A helical minibinder against Flavobacterium sigma-70

A tryptophan, able both to pack against carbon and to donate a hydrogen bond, marks this site on the RNA polymerase subunit sigma-70 from Flavobacterium. It shares a helical surface with phenylalanines, histidines and glutamates. All structures and binding outcomes here are computed, and none has been checked by experiment.

The target sequence is MKTQKLYDEQELLRRLKSGDHNAFEKIFHRYKSKMAQNAVRVLRSSALSQDLVQELFIRLWEQRSKIDTDKTLGAYLYKIASNLAHDYFRKAGRDQKLREQLLAISPVTYDPIEKVIYNKEDKLLLDKALSMLPEQQRAVFTLCKVEERSYQEVAELLNISIGTVNNHLTRANRSLRALLQKAQSPAPLLAALLLQGIL

The starting binder is MKEVIKELRRLLEYFKSVKESGNVESFSGMTDFYLMLIERLVFKSDPEGKKIMKEIKKEIDGASPEKILEIFIKALEAALEILEKKQ

Co-folded model of the target and the binder:
Amino acid sequence: MKTQKLYDEQELLRRLKSGDHNAFEKIFHRYKSKMAQNAVRVLRSSALSQDLVQELFIRLWEQRSKIDTDKTLGAYLYKIASNLAHDYFRKAGRDQKLREQLLAISPVTYDPIEKVIYNKEDKLLLDKALSMLPEQQRAVFTLCKVEERSYQEVAELLNISIGTVNNHLTRANRSLRALLQKAQSPAPLLAALLLQGIL
Amino acid sequence: MKEVIKELRRLLEYFKSVKESGNVESFSGMTDFYLMLIERLVFKSDPEGKKIMKEIKKEIDGASPEKILEIFIKALEAALEILEKKQ
Repeated sequence: MKTQKLYDEQELLRRLKSGDHNAFEKIFHRYKSKMAQNAVRVLRSSALSQDLVQELFIRLWEQRSKIDTDKTLGAYLYKIASNLAHDYFRKAGRDQKLREQLLAISPVTYDPIEKVIYNKEDKLLLDKALSMLPEQQRAVFTLCKVEERSYQEVAELLNISIGTVNNHLTRANRSLRALLQKAQSPAPLLAALLLQGIL
Repeated sequence: MKEVIKELRRLLEYFKSVKESGNVESFSGMTDFYLMLIERLVFKSDPEGKKIMKEIKKEIDGASPEKILEIFIKALEAALEILEKKQ
């Protein structure tokens, strides 16, 4: 159940902060496949995705002493992944080999991606996709993913069970992924949402 | 300098505990990660780390998880011995 998983993750995070390799291995195995799948969707390369995932966990380990244990583990993982994805795209503008690998999955050459990820069109697309969700799903998604409230806080705010929060979030994520994949015009938006752990 | 030595000792102690437990399943899924972590630590502290990493990569090719764990333990012990002499 997700509530038990959240309590377990906070304990793992505290142990990780203190340098506990056993806790680190549990985190690695819990998130490796999910992060790899998300990275493939962003980088469109299995090799680059494997590199990103390995570097992500190295950085998680190296920066463990600075972890704020009041934040979720997912927030840290996706923040590191986002920074790494930015580095990969920035290097593509300066590194011929990396650029060629990225271009092999995109037929059109674009300028560095920060303009696409941060423009008003991406925000409008996200807002439009959110408006297409049923009201409760949109409310749960916004409180959990945009305002970063805990499942317990959201359950209390909306006067529903934690299980219902989880069900709404699962359905919202599925619907948003389908809507954004169909649009696909801003692959960087879908990538940013996946890397930030919004989806 | 002393932070790298602490990190290598922590990792070595952990690998020894895994070996003592006899349960290498979790470790076996992370050998590529640990290889990268060891490489990062030894290159950060010692230019001769390339020799250590070259031998590790040669020896682990095709090896069982238990053998890889032993190879990592020996490599970390060698790296620590070198670094402690340079203090």

Binder M30, in a loop, and F33, on helix 2, cover target F24 and F28. From helix 1, Y14 meets target H21, N22 and E25, while E7 reaches target W61 and R64. Substitutions are always in the binder, and each trial is compared with the working design, the best so far.

The first trial is L11A with M30A: a far worse binder, by prediction. L11 rests against target H21, and M30 spans target F24, E25, F28 and H29. The variant has no reliable pose. Alanine probably leaves both surfaces uncovered, though the two losses cannot be separated.

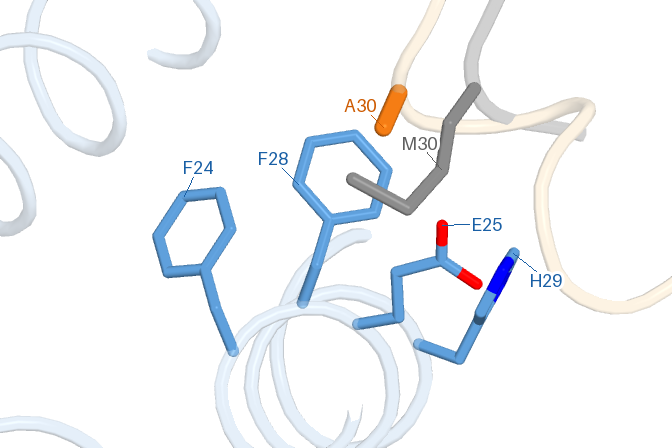
M30A overlaid on the earlier pose near target F24, E25, F28 and H29, with the old side chain gray, the new one orange and target residues blue. Dashes in these pictures mark polar contacts in a single prediction; the text follows the consensus of the predictions, so the two can differ.

Scoring Y14F, G29A and F33L together suggests poorer binding. F14 still touches target H21 and E25 but loses the hydrogen bond to E25 and the contact with N22. A29 stays peripheral, and L33 keeps the phenylalanine's partners while adding target Q54. The missing hydroxyl is a plausible cause, but is not isolated.

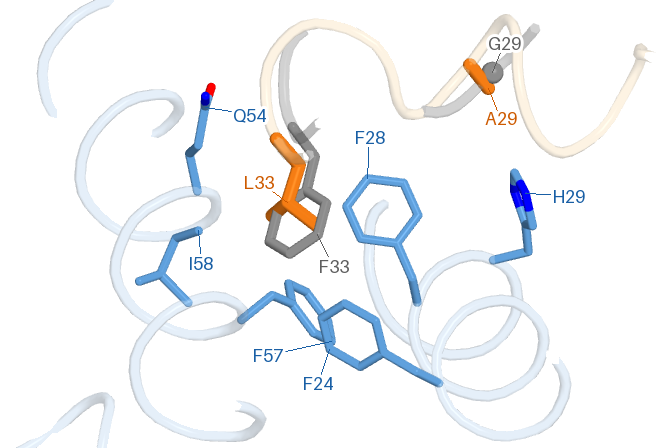
F33L and G29A beside target F24, F28, H29, Q54, F57 and I58.

For binding, F33L with R40L is predicted to be highly detrimental. R40, on helix 2, forms salt bridges with target E55 and E62, which leucine cannot do. No convincing complex emerges. Since L33 still docks in the previous trial, the lost charge is the likelier cause.

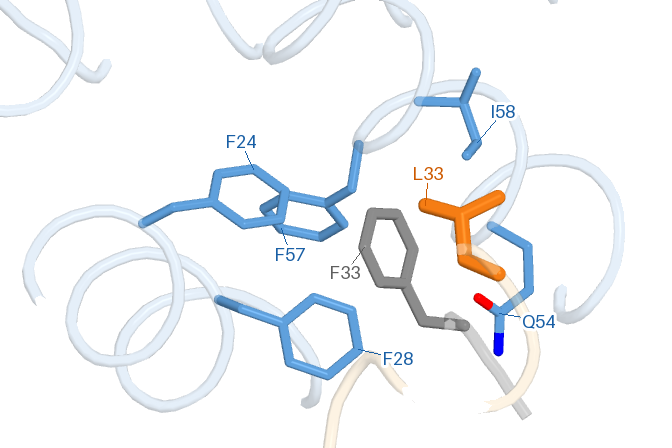
F33L overlaid on the earlier pose near target F24, F28, F57 and I58.

M36W gives a much worse predicted binder. The flexible methionine on helix 2 lies against target Q54 and I58, whereas the tryptophan variant finds no dependable placement. A rigid double ring is probably too bulky here.

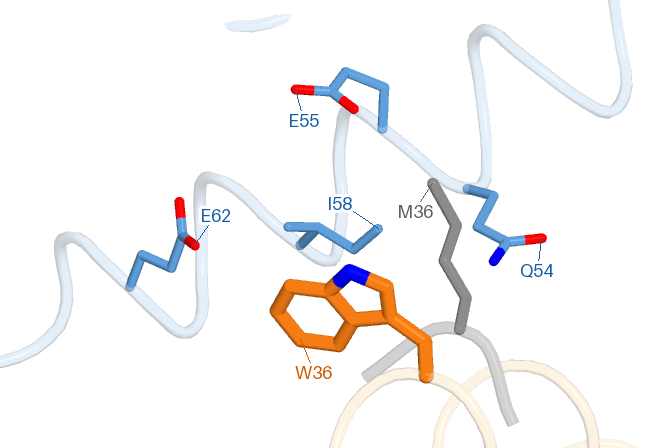
M36W beside target Q54, E55, I58 and E62.

Scoring G29Y suggests far poorer binding. This loop glycine only grazes target F28, H29 and K32, yet tyrosine leaves the docking uncertain. The ring may crowd the target, or the loop may need a shape that glycine adopts more easily.

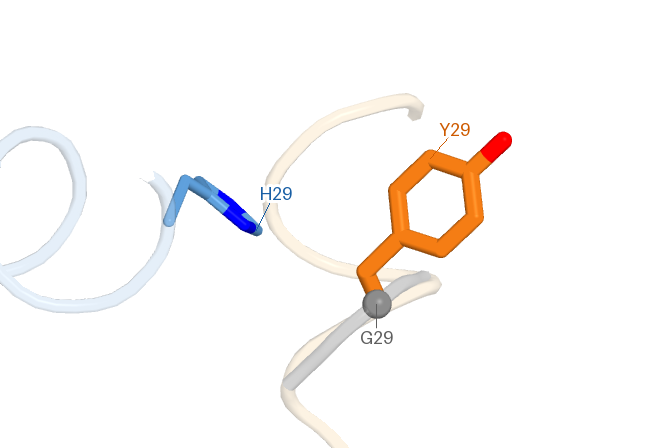
G29Y beside target H29.

Y14A with F27L is expected to be strongly detrimental. Alanine gives up both the ring that lies on target H21 and the hydroxyl that bonds to target E25, while F27, in the loop, merely brushes that glutamate. The model cannot place the variant with confidence, and the lost contacts point mainly to position 14.

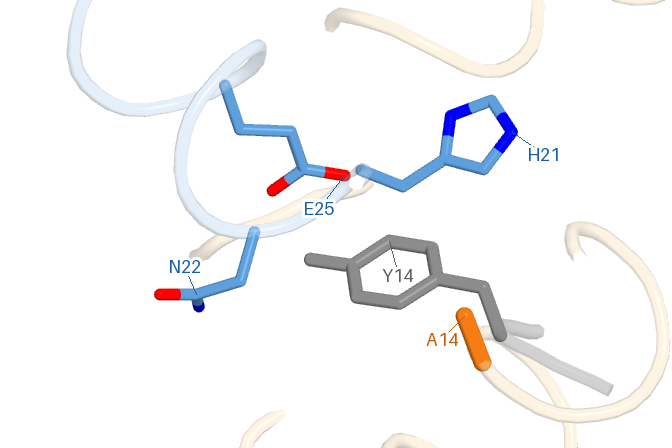
Y14A overlaid on the earlier pose near target H21, N22 and E25.

Next come S26Y, G29Y and R40H: a far worse binder in the model, with no settled pose. The loop serine hydrogen-bonds to target E25 and H29, and histidine is shorter than R40 and mostly uncharged. G29Y is already damaging alone, so the other two cannot be judged.

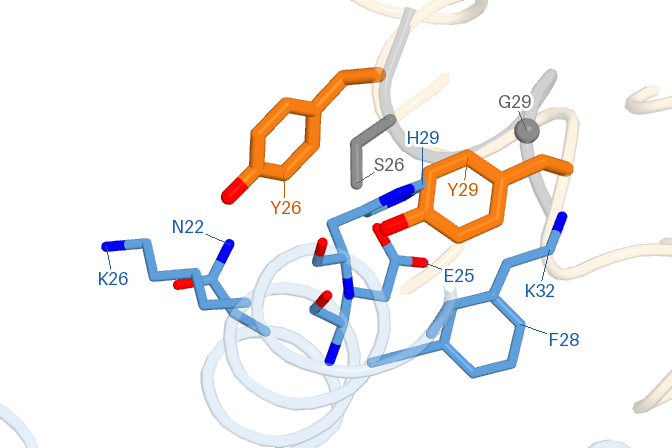
G29Y and S26Y overlaid on the earlier pose near target E25, F28, H29 and K32.

Scoring S26Y, M30R and F33L suggests much poorer binding, and the docking is again unreliable. Arginine brings a charge to where methionine covers target F24 and F28, and tyrosine replaces a small hydrogen-bonding side chain with a bulky one. Either could be responsible, and L33 may contribute.

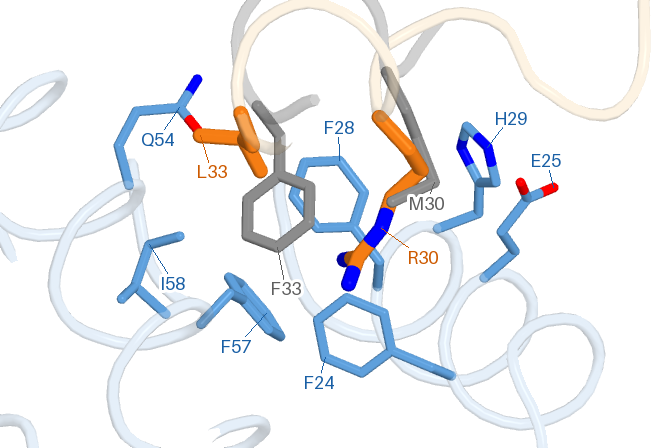
M30R and F33L overlaid on the earlier pose near target F24, E25, F28 and F57.

For binding to the target, Y14L is predicted to be very detrimental. Leucine offers neither a flat ring for target H21 nor a donor for target E25, and no credible pose remains. Hydrophobic bulk alone seems insufficient here.

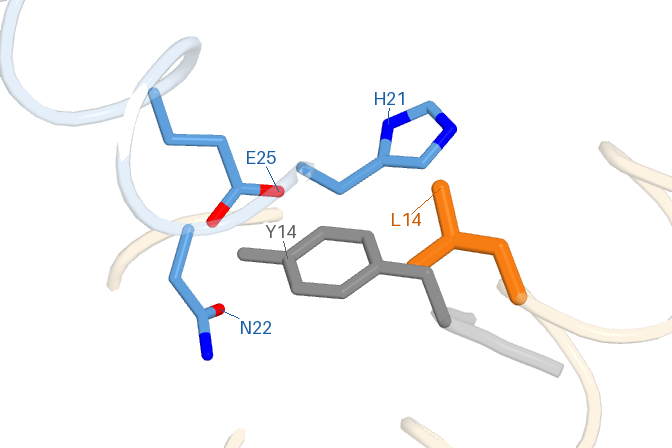
Y14L beside target H21, N22 and E25.

Y14F with F27Q makes a far worse predicted binder, with no clear docking. F14 cannot hydrogen-bond to target E25, but the earlier variant carrying it still docks, which casts suspicion on F27Q. F27 hardly meets the target, so its role may be to support the binder's own loop.

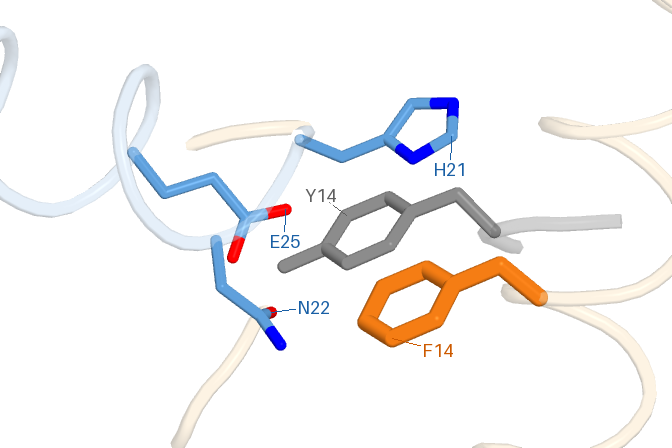
Y14F beside target H21, N22 and E25.

Scoring M36G suggests better binding, and it enters the working design. Where methionine presses on target Q54 and I58, glycine scarcely touches them. Lost contact does not itself explain a gain, but the result with tryptophan supports the inference that space is tight and helix 2 sits better without the bulk.

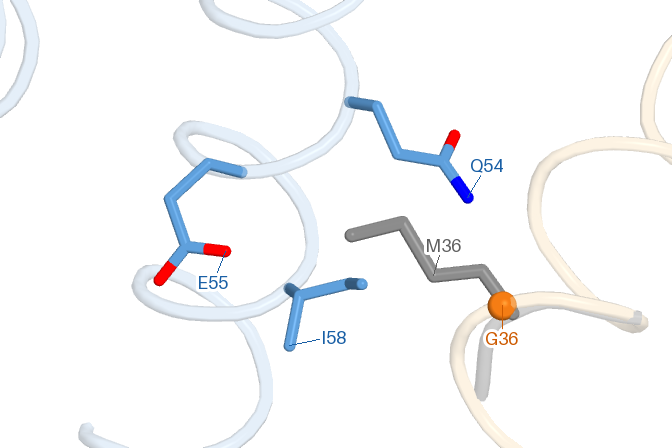
M36G beside target Q54, E55 and I58.

L11M with Y14H is predicted to be beneficial, and both are carried forward. Position 11 now only skims target H21, whether leucine or methionine. H14 preserves tyrosine's contacts with target H21, N22 and E25, including the hydrogen bond to E25, as befits another flat, polar ring. Elsewhere, binder R10 regains a hydrogen bond to the backbone of target S18, and Y34 gains one to target H21. Neither substitution can be credited alone.

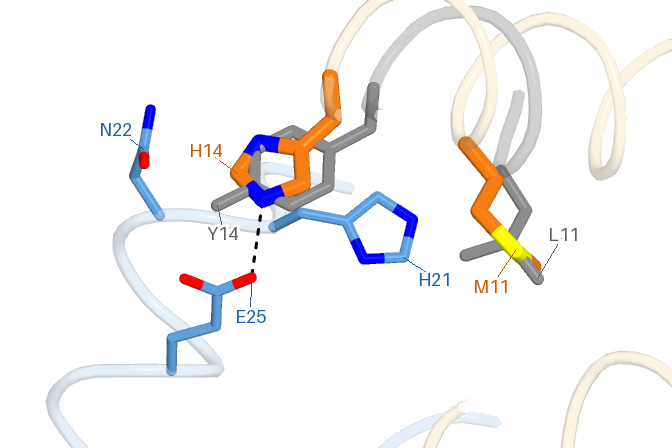
Y14H and L11M beside target H21, N22 and E25.

Then come E25S, F33G and I68T: a much worse binder, by prediction, lacking a trustworthy pose. The binder's own E25 barely reaches target H29, and I68, on helix 4, makes no steady target contact. F33 fills the patch of target F24, F28, F57 and I58, so emptying it is the likeliest cause, although I68T could disturb the fold.

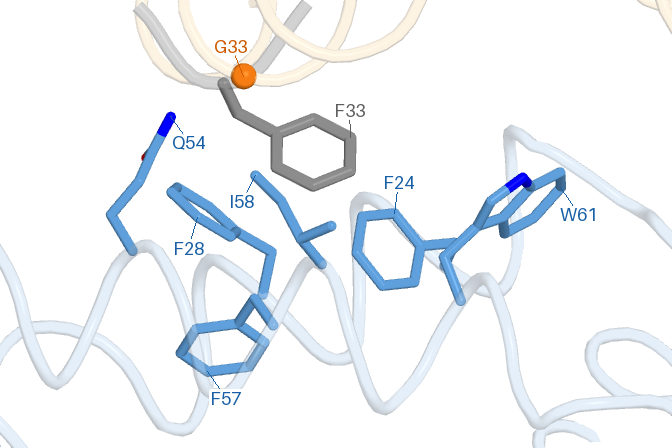
F33G overlaid on the earlier pose near target F24, F28, F57 and I58.

Scoring F33Y with L37A suggests far poorer binding. Tyrosine pushes a hydroxyl toward that nonpolar patch, and alanine shortens a helix 2 leucine that by now leans on target W61. Either change might explain why no firm pose is found.

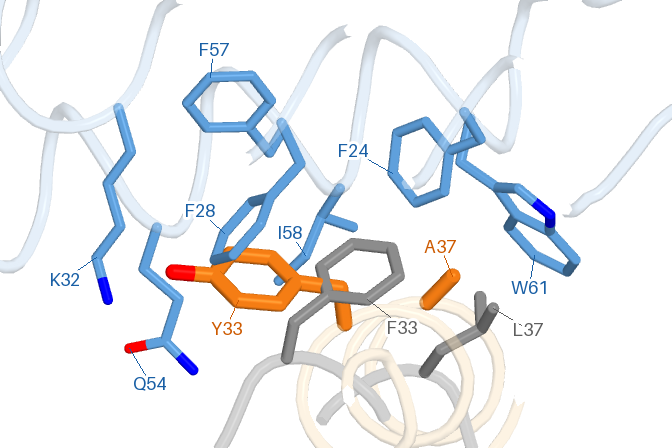
F33Y and L37A beside target F24, F28, F57, I58 and W61.

For binding, R10S, V24L and S26G together are predicted to be beneficial, and all join the working design. R10, on helix 1, bonds to the backbone of target S18 and contacts G19, H21 and W61, but lies near the like charge of target R64. S10 instead hydrogen-bonds to target H21, while binder Y34 loses its bond there. G26 gives up serine's bond to target E25 but keeps the backbone bond to H29. Position 24, in the loop, stays clear of the target. Relief of charge repulsion may explain the gain, though no variant isolates it.

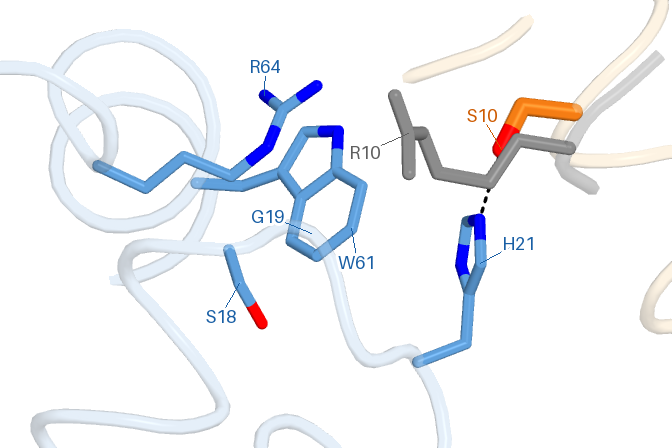
R10S beside target S18, G19, H21, W61 and R64.

The best design overall carries R10S, L11M, Y14H, V24L, S26G and M36G. It has a confidently modelled interface and is predicted to bind far better than the start.

Its sequence is MKEVIKELRSMLEHFKSVKESGNLEGFSGMTDFYLGLIERLVFKSDPEGKKIMKEIKKEIDGASPEKILEIFIKALEAALEILEKKQ

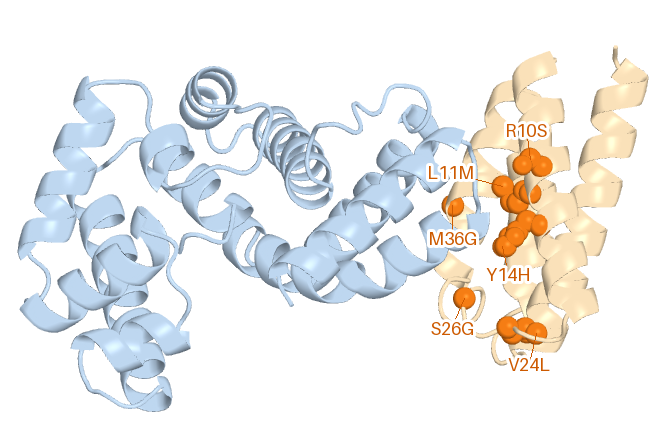
The final complex, with the target pale blue, the binder pale orange and side chains that differ from the start as orange spheres.

The predictions favor a nonpolar center, with binder M30 and F33 over target F24, F28, F57 and I58, and L37 against target W61. Around it they favor matched polar partners: a hydrogen-bonding ring at position 14 and the Y34 hydroxyl for target E25, E7 for target W61 and R64, R40 for target E55 and E62, and loop backbone for target H29. Much of this rests on modelled contacts and combined substitutions. The best-isolated lessons are to keep positions 29 and 36 small and to avoid a purely aliphatic side chain such as leucine at 14. More tentatively, the predictions favor keeping F27, leaving the center filled and uncharged, and placing a small polar residue at position 10 instead of a positive charge beside target R64.